# Nanobody substitutions against a bacterial DUF86 protein

The target is a bacterial DUF86 domain-containing protein. Its binding site is mostly helical, with a hydrophobic patch bordered by acidic side chains and arginines. All structures and outcomes here come from computational modelling and are plausible but experimentally untested.

Target sequence: MRKDDLVRLRHMLDAAREAIGFVQCKRREDLDRDRLLVLGLVKAVEIIGEAAYQTSEEMRRQVPEIPWEDIIGMRHRLVHAYFDINLDILWNTIQEDLPPLVSTLERVLRKEQDH

Starting nanobody: QVQLQESGGGLVQPGGSLRLSCAASGFDVYYSELSWVRQAPGKGLEVVSDIEPYTGDTYYADSVRGRFTISRDNAKNTLYLQMNSLKPEDTAVYYCAKESETYFAPRRTYRGPGTQVTVSS

The two are predicted to dock like this:
């Protein structure tokens, strides 16, 4: 297990937790009125994608339940944050994908502490 | 956590009616593409009906058009299928399904455990 991979997993975990926190007590329609919130969520998702890109192939094979290729590819889909953000996709990602990602990352990082 | 739970199935005579319900949690039905899908014995999955997010525009398979009505109650976060003029060929397990698009998954489908509908004399 590479030390650099653990740092990347920690970055993904921290950014995912932060995004989940940003939408606490929020609704989908809040994204229509709060540009700062939207940009914060986009940045958190971008950090997750960047950290996933920097994770080794060996680590990716050890945690196949994470959709590495889709996560890495999403950086290109965030090209024009001001005009091109699909708020439904962003919202769905935070609500549906980030909680399972947090659970997986917490499990993987906990295993490394036990070794 | 996205959860879907169907209910309202049972045994009914040909020509009868049933109303299926799908209780949803972990998401709002108003913002979601939702469908009813069925699987008859020995057959594949068939999309019976679909309701679009926001607009509530509906779609029906030819086999059920005019007999089945999909609807949603946003306050109860519940999807319905009113099935009228039931035929033996409507016998199937009926599933409530949610479709979504995310950055992690360009197409994700959630489906409940299903409810049995049997149309028999």
């Amino acid at each position: 297990m590479r030390k650099d991979d653990l740092v990347r997993l920690r970055h993904m975990l921290d950014a995912a937790r932060e995004a989940i926190g940003f939408v606490q007590c929020k609704r989908r329609e809040d994204l229509d009125r709060d540009r700062l919130l939207v940009l914060g969520l986009v940045k958190a998702v971008e950090i997750i994608g960047e950290a996933a890109y920097q994770t080794s192939e060996e680590m990716r094979r050890q945690v196949p339940e994470i959709p590495w290729e889709d996560i890495i590819g999403m950086r290109h889909r965030l090209v024009h944050a001001y005009f091109d953000i699909n708020l439904d996709i962003l919202w769905n990602t935070i609500q549906e994908d980030l909680p399972p990602l947090v659970s997986t990352l917490e499990r993987v990082l906990r295993k490394e502490q036990d070794h | 956590q996205v959860q879907l739970q169907e209910s309202g199935g049972g045994l009914v005579q040909p020509g009868g009616s049933l109303r299926l319900s799908c209780a949803a949690s972990g998401f709002d039905v108003y913002y979601s593409e939702l469908s009813w899908v069925r699987q008859a014995p020995g057959k594949g999955l068939e999309v019976v009906s679909d309701i679009e997010p926001y607009t509530g525009d509906t779609y029906y398979a030819d086999s059920v058009r005019g007999r089945f009505t999909i609807s949603r109650d946003n306050a109860k976060n519940t999807l319905y299928l009113q099935m009228n003029s039931l035929k033996p060929e409507d016998t199937a397990v009926y599933y409530c399904a949610k479709e979504s698009e995310t950055y992690f998954a360009p197409r994700r489908t959630y489906r409940g455990p299903g409810t049995q509908v049997t149309v028999s004399s």

Numbering is sequential along each chain, and every substitution is in the binder. At the start, binder Tyr103 and Phe104 in CDR3 cover the hydrophobic patch around target Met74. Binder Lys98, Ser100 and Tyr110 engage target Glu96, while binder Thr102 and Arg108 engage target Asp97. Each variant is compared with the parent sequence, meaning the best design so far.

## p.Glu33Asp/p.Tyr103Leu/p.Ala105Gly/p.Arg108Lys

This variant scores far below the starting sequence. In CDR3, Leu103 lacks the tyrosine's contact with target Leu90, and the unchanged Phe104 loses its backbone hydrogen bond to target Asp97. Binder Lys108 preserves the salt bridge, while positions 33 and 105 make little or no contact. Glycine may loosen the loop, but no substitution is isolated, and none is kept.

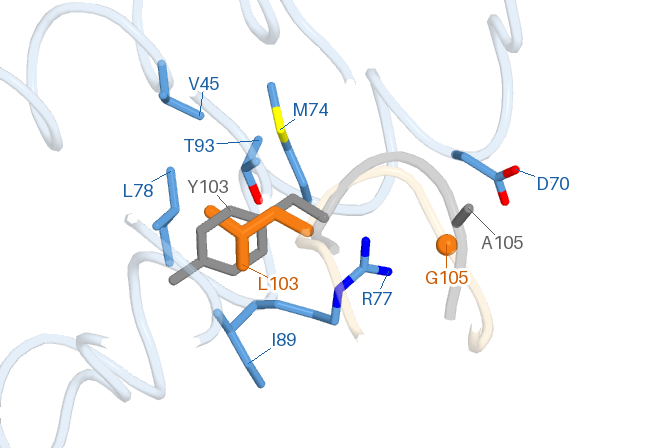
p.Tyr103Leu/p.Ala105Gly near target Asp70, Met74 and Thr93, with old side chains gray, new ones orange and target residues blue. Throughout, dashed lines are the polar contacts of just the one model drawn; the text counts only contacts that most of the models share.

## p.Asp28Glu/p.Glu52Lys/p.Tyr54Arg/p.Tyr103Leu

With these four substitutions, the nanobody is predicted to bind more tightly. The longer Glu28 in CDR1 reaches target Arg27 to form a salt bridge. In CDR2, Arg54 replaces a hydrogen bond to target Asp88 with a salt bridge, although it approaches the positive target Arg28; position 52 has no stable contact. Binder Leu103 covers less of the patch than tyrosine. The new charge pairs may explain the gain, and all four changes enter the parent sequence.

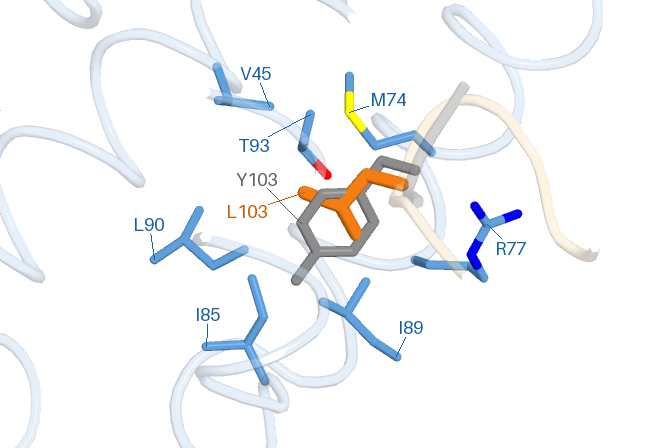
p.Tyr103Leu among target Met74, Ile89 and Thr93.

## p.Phe104Met

Methionine at this CDR3 position scores above the parent sequence and is carried forward. It retains target Ile71, Met74 and Asp97 as partners, exchanging target Thr93, Leu98 and Leu101 for Pro67 and Asp70. A flexible hydrophobic chain probably follows this surface better than a rigid ring.

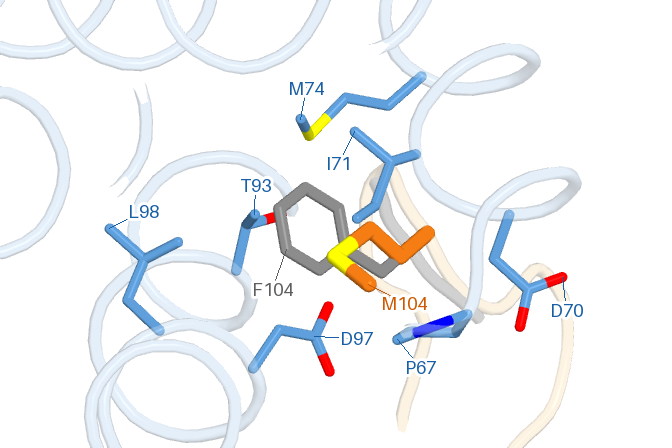
p.Phe104Met beside target Pro67, Asp70, Ile71 and Met74.

## p.Tyr31Arg/p.Leu103Ile/p.Met104Tyr

Predicted binding is much weaker, so the parent sequence stands. Arg31 in CDR1 pairs with target Glu29 but sits near target Arg28, and binder Glu28 loses its salt bridge. In CDR3, Ile103 gives up target Ile89, and Tyr104 leaves target Pro67 and Asp70. Charge repulsion, altered packing or both could be responsible.

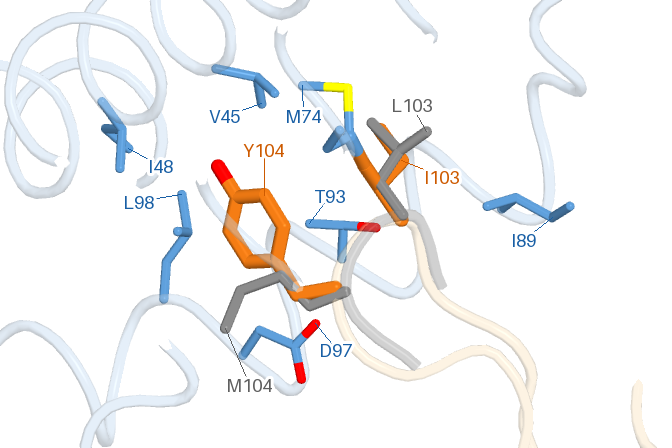
p.Leu103Ile/p.Met104Tyr with target Val45, Met74, Thr93 and Asp97.

## p.Thr102Asp

Aspartate at 102 scores far below the parent sequence and is dropped. The CDR3 threonine lies against target Asn92, Thr93 and Glu96 and hydrogen-bonds to target Asp97. The variant cannot be placed reliably, so its contacts are unknown, but a carboxylate beside two target acids is likely to be repelled.

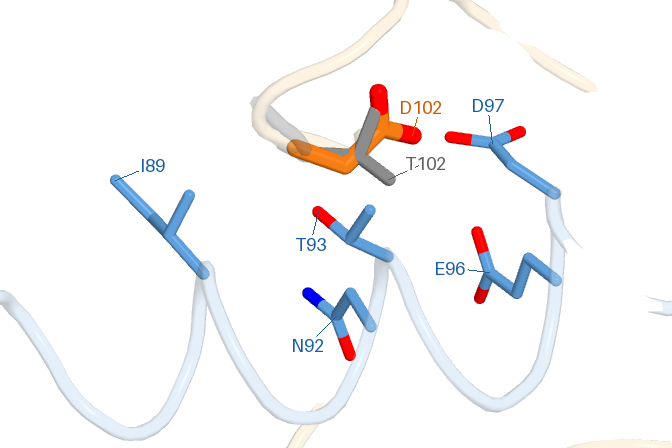
p.Thr102Asp with target Asn92, Glu96 and Asp97.

## p.Lys98Phe/p.Ser100Gly/p.Tyr110Phe

This CDR3 variant is predicted to bind much more weakly and is not kept. The original side chains give target Glu96 a salt bridge and hydrogen bonds, which the replacements cannot supply. Binder Arg108 also loses the bridge it makes to that glutamate in the parent sequence. Leaving an interface carboxylate without polar partners is the likely cost.

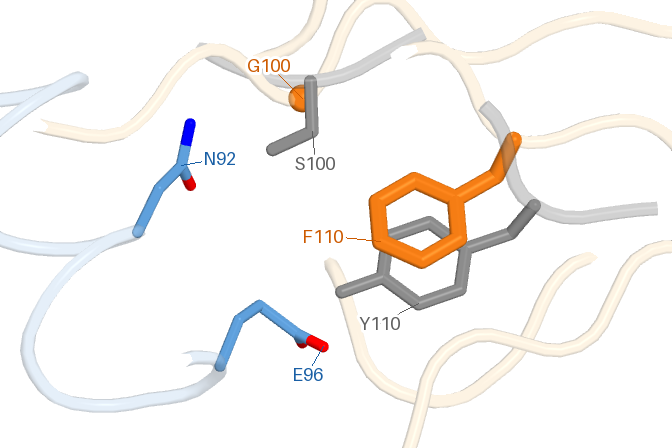
p.Ser100Gly/p.Tyr110Phe beside target Asn92 and Glu96.

## p.Leu34Met/p.Arg54Lys/p.Met104Phe

The combination scores below the parent sequence and is set aside. Position 34 in CDR1 has no lasting target contact, and binder Lys54 keeps the bridge to target Asp88. Binder Phe104 returns to its earlier footprint, away from target Pro67 and Asp70. Since methionine alone outscores phenylalanine, this reversal probably contributes.

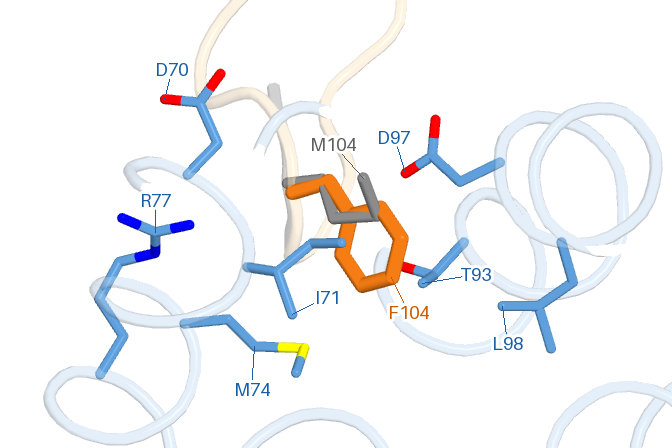
p.Met104Phe among target Ile71, Met74, Asp97 and Leu98.

## p.Tyr31His/p.Thr102Asp/p.Tyr110Asp

These substitutions score far below the parent sequence and are discarded. No dependable bound arrangement emerges. In the parent sequence, Tyr31 rests on target Arg28, while binder Thr102 and Tyr110 hydrogen-bond to target Asp97 and Glu96, respectively. Two added acids plausibly repel that surface, consistent with p.Thr102Asp alone.

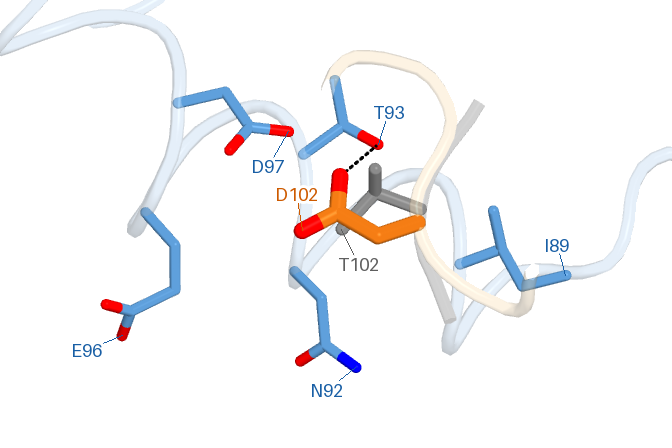
p.Thr102Asp shown with target Thr93, Glu96 and Asp97.

## p.Thr55Ser

Serine at 55 leaves predicted binding essentially unchanged. Neither side chain at this CDR2 position holds a contact with the target, so the lost methyl group appears to matter little. The parent sequence keeps threonine.

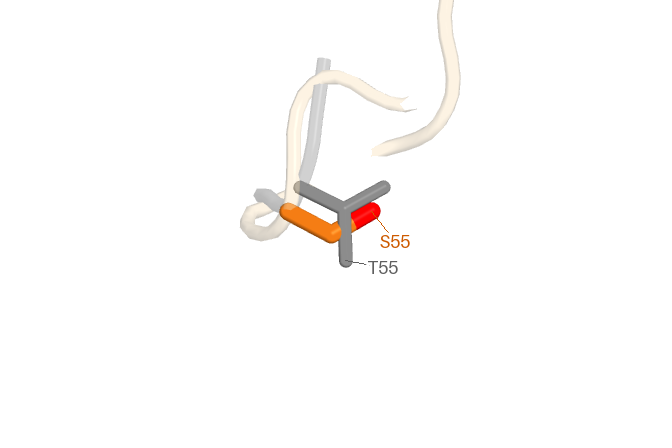
p.Thr55Ser, with no target residue near enough to draw.

## p.Arg54His/p.Asp57Ala/p.Glu99Ile/p.Met104Phe

The variant scores level with the parent sequence, which is retained. Binder His54 hydrogen-bonds to and rests against target Asp88, without arginine's charge conflict with target Arg28. Binder positions 57 (CDR2) and 99 (CDR3) make no stable contact, and Phe104 again lacks methionine's reach to target Pro67 and Asp70. A gain elsewhere may offset the phenylalanine.

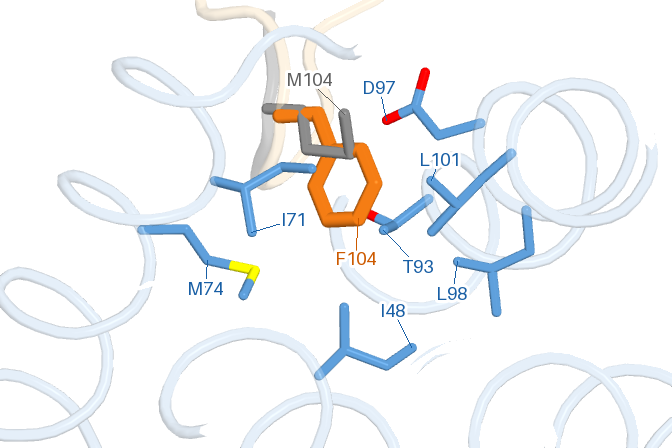
p.Met104Phe near target Ile71, Met74, Leu98 and Leu101.

## p.Leu103Trp

Tryptophan at 103 is predicted to bind about as tightly as leucine, which stays. The large ring keeps leucine's partners and adds target Val45, Leu78 and Leu90. The patch evidently has room, but the contacts do not explain why the extra packing brings no benefit.

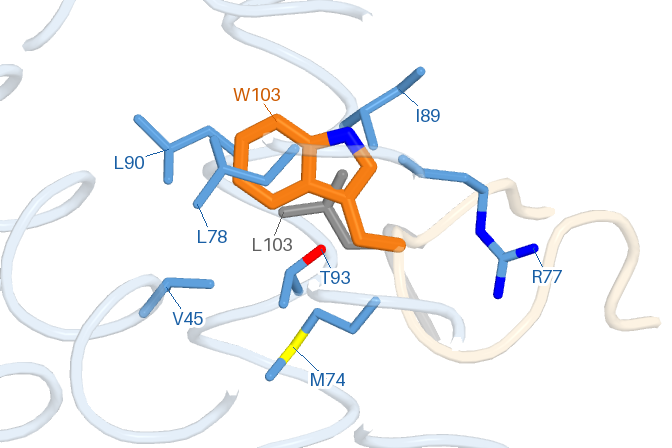
p.Leu103Trp among target Val45, Met74, Leu78 and Leu90.

## p.Tyr31Glu

Glutamate at 31 scores far below the parent sequence and is rejected. The CDR1 ring no longer lies on target Arg28, and a negative charge now sits near target Glu29. Binder Glu28 also loses its bonds to target Arg27 and the Arg28 backbone, suggesting that tyrosine helps position the loop.

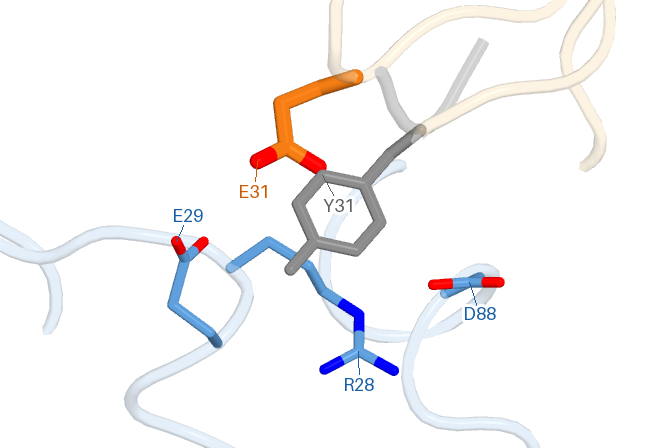
p.Tyr31Glu beside target Arg28, Glu29 and Asp88.

## p.Glu101Trp

With tryptophan at 101, the nanobody is predicted to bind more weakly, so glutamate remains. Both CDR3 residues touch target Ile89 and make a backbone hydrogen bond to target Asn92. Only glutamate forms a salt bridge with target Arg77, and its loss may account for the difference.

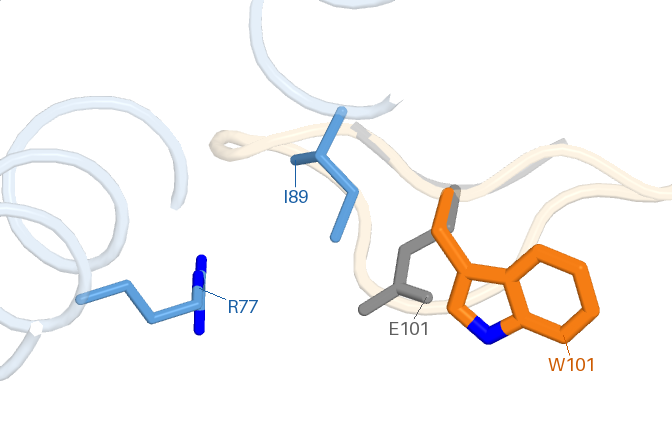
p.Glu101Trp next to target Arg77 and Ile89.

## p.Lys52Gln/p.Arg54His/p.Glu99Ile

This variant scores above the parent sequence and replaces it. Binder His54 trades the salt bridge to target Asp88 for a hydrogen bond and packing, removing a positive charge near target Arg28. That relief may help, but binder positions 52 and 99 could act indirectly despite lacking stable contacts. The earlier level result with His54 and Ile99 includes Phe104, which may mask a benefit.

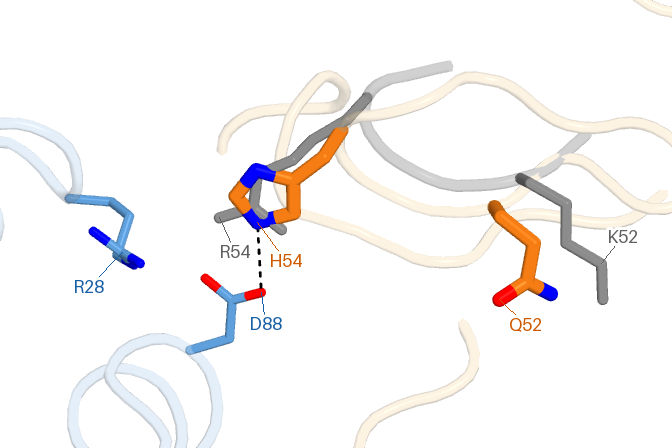
p.Lys52Gln/p.Arg54His with target Arg28 and Asp88.

## p.Ser100Val

Valine at 100 is predicted to bind much more weakly and is not adopted. The CDR3 serine hydrogen-bonds to target Asn92 and Glu96, whereas valine only presses against them. A branched, nonpolar group probably shields these polar side chains from water without replacing their bonds.

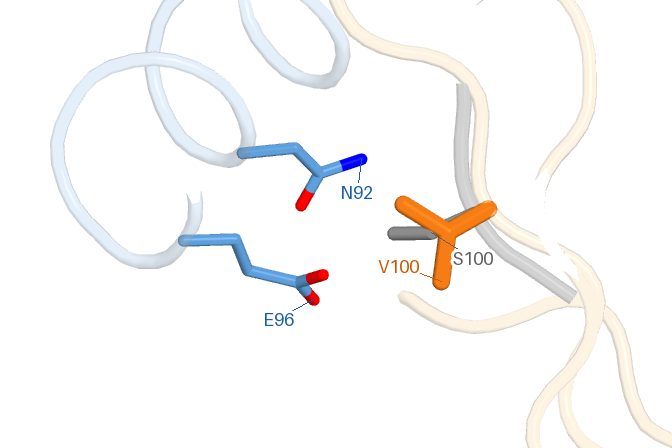
p.Ser100Val beside target Asn92 and Glu96.

## p.Leu103Thr

Threonine at 103 falls far below the parent sequence, which keeps leucine. The backbone hydrogen bonds survive, and threonine adds a hydrogen bond to target Thr93 while exchanging target Ile89 for Leu78. A small polar side chain seems a poor cover for this hydrophobic patch, even with the added bond.

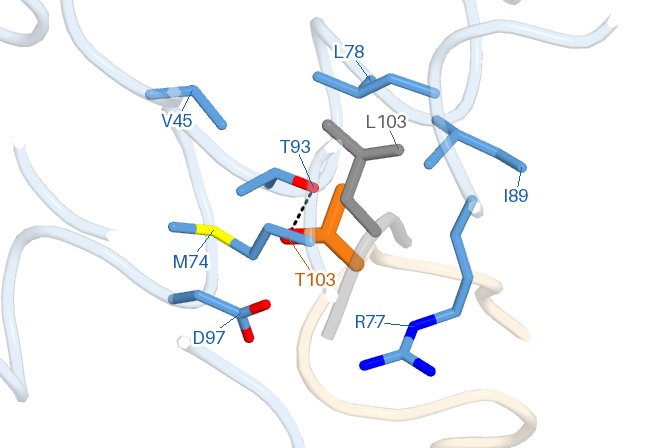
p.Leu103Thr among target Met74, Leu78, Ile89 and Thr93.

## p.Glu101Phe/p.Thr102Ser/p.Met104Thr

Together, these CDR3 substitutions score far below the parent sequence and are dropped. The modelled complex is too uncertain to assign contacts. Shortening binder residues 102 and 104 could cost packing around target Thr93 and Ile71, and replacing binder Glu101 with an aromatic residue echoes p.Glu101Trp. Their shares cannot be separated.

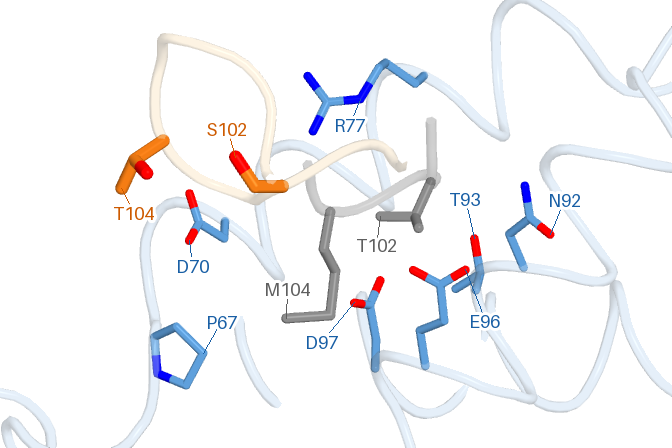
p.Thr102Ser/p.Met104Thr overlaid on the pose of the parent sequence, with target Pro67, Asp70, Thr93 and Asp97.

## p.Tyr110His

Histidine at 110 scores about the same as tyrosine, and the parent sequence is unchanged. This CDR3 position still hydrogen-bonds to target Glu96, although its packing there disappears, as does the bond from binder Ser100 to target Asn92. The polar link may matter more than ring size.

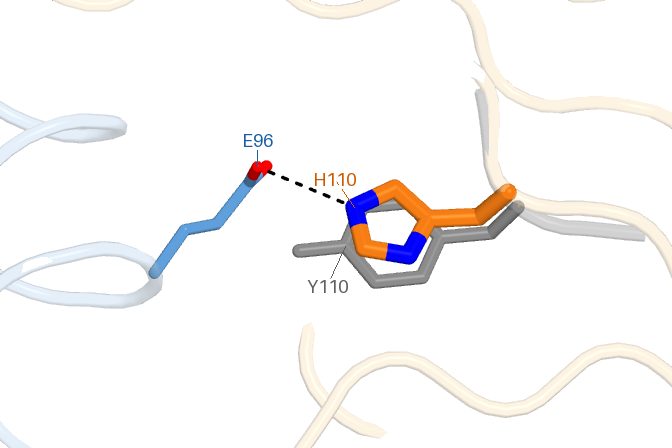
p.Tyr110His beside target Glu96.

## p.Glu28Val/p.Tyr31Phe/p.His54Val/p.Ser100Pro

Much weaker binding is predicted for this variant, which is not kept. Its position on the target is unresolved. The changes span all three CDRs and remove the groups that bond to target Arg27, Asp88, Asn92 and Glu96, a plausible cause. Proline may also distort CDR3.

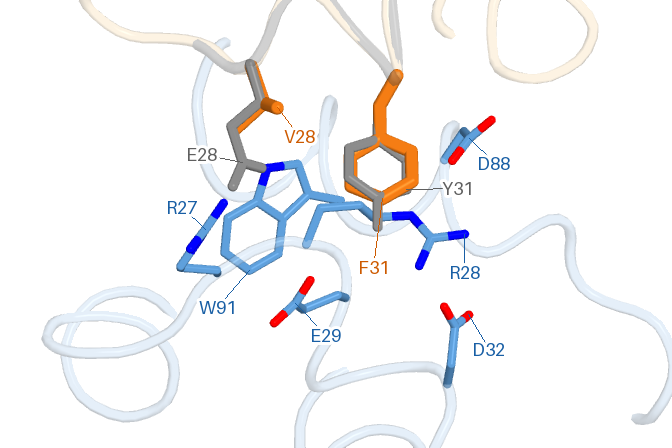
p.Glu28Val/p.Tyr31Phe with target Arg27, Arg28 and Glu29.

## The resulting design

The best design carries p.Asp28Glu/p.Glu52Gln/p.Tyr54His/p.Glu99Ile/p.Tyr103Leu/p.Phe104Met. It scores far above the starting nanobody, and its interface is predicted with confidence.

Final sequence: QVQLQESGGGLVQPGGSLRLSCAASGFEVYYSELSWVRQAPGKGLEVVSDIQPHTGDTYYADSVRGRFTISRDNAKNTLYLQMNSLKPEDTAVYYCAKISETLMAPRRTYRGPGTQVTVSS

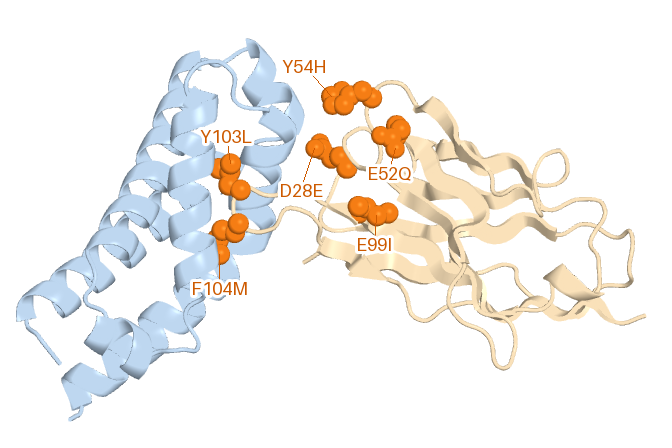
The whole final complex, with the target pale blue, the binder pale orange and side chains that differ from the start as orange spheres.

## What this target wants from a binder

The predictions favor a CDR3 that combines hydrophobic cover with polar partners for the neighboring acids. On the patch around target Met74, binder position 103 suits leucine or tryptophan, and position 104 prefers flexible methionine to phenylalanine. Target Glu96 and Asp97 are served by binder Lys98 and Arg108, the hydroxyls of Ser100 and Thr102, and a hydrogen-bonding tyrosine or histidine at 110. Binder position 101 does better with glutamate than tryptophan.

Outside CDR3, the favored design keeps Tyr31 against target Arg28. It also pairs binder Glu28 with target Arg27 and binder His54 with target Asp88, although both are supported only in combination with other changes.

The predictions argue against acids at binder positions 31 and 102, a small polar residue at 103, and nonpolar replacements for the side chains bonding to target Glu96. Extra contacts alone do not ensure tighter predicted binding; each side chain also has to suit the charge and polarity of the surface it meets.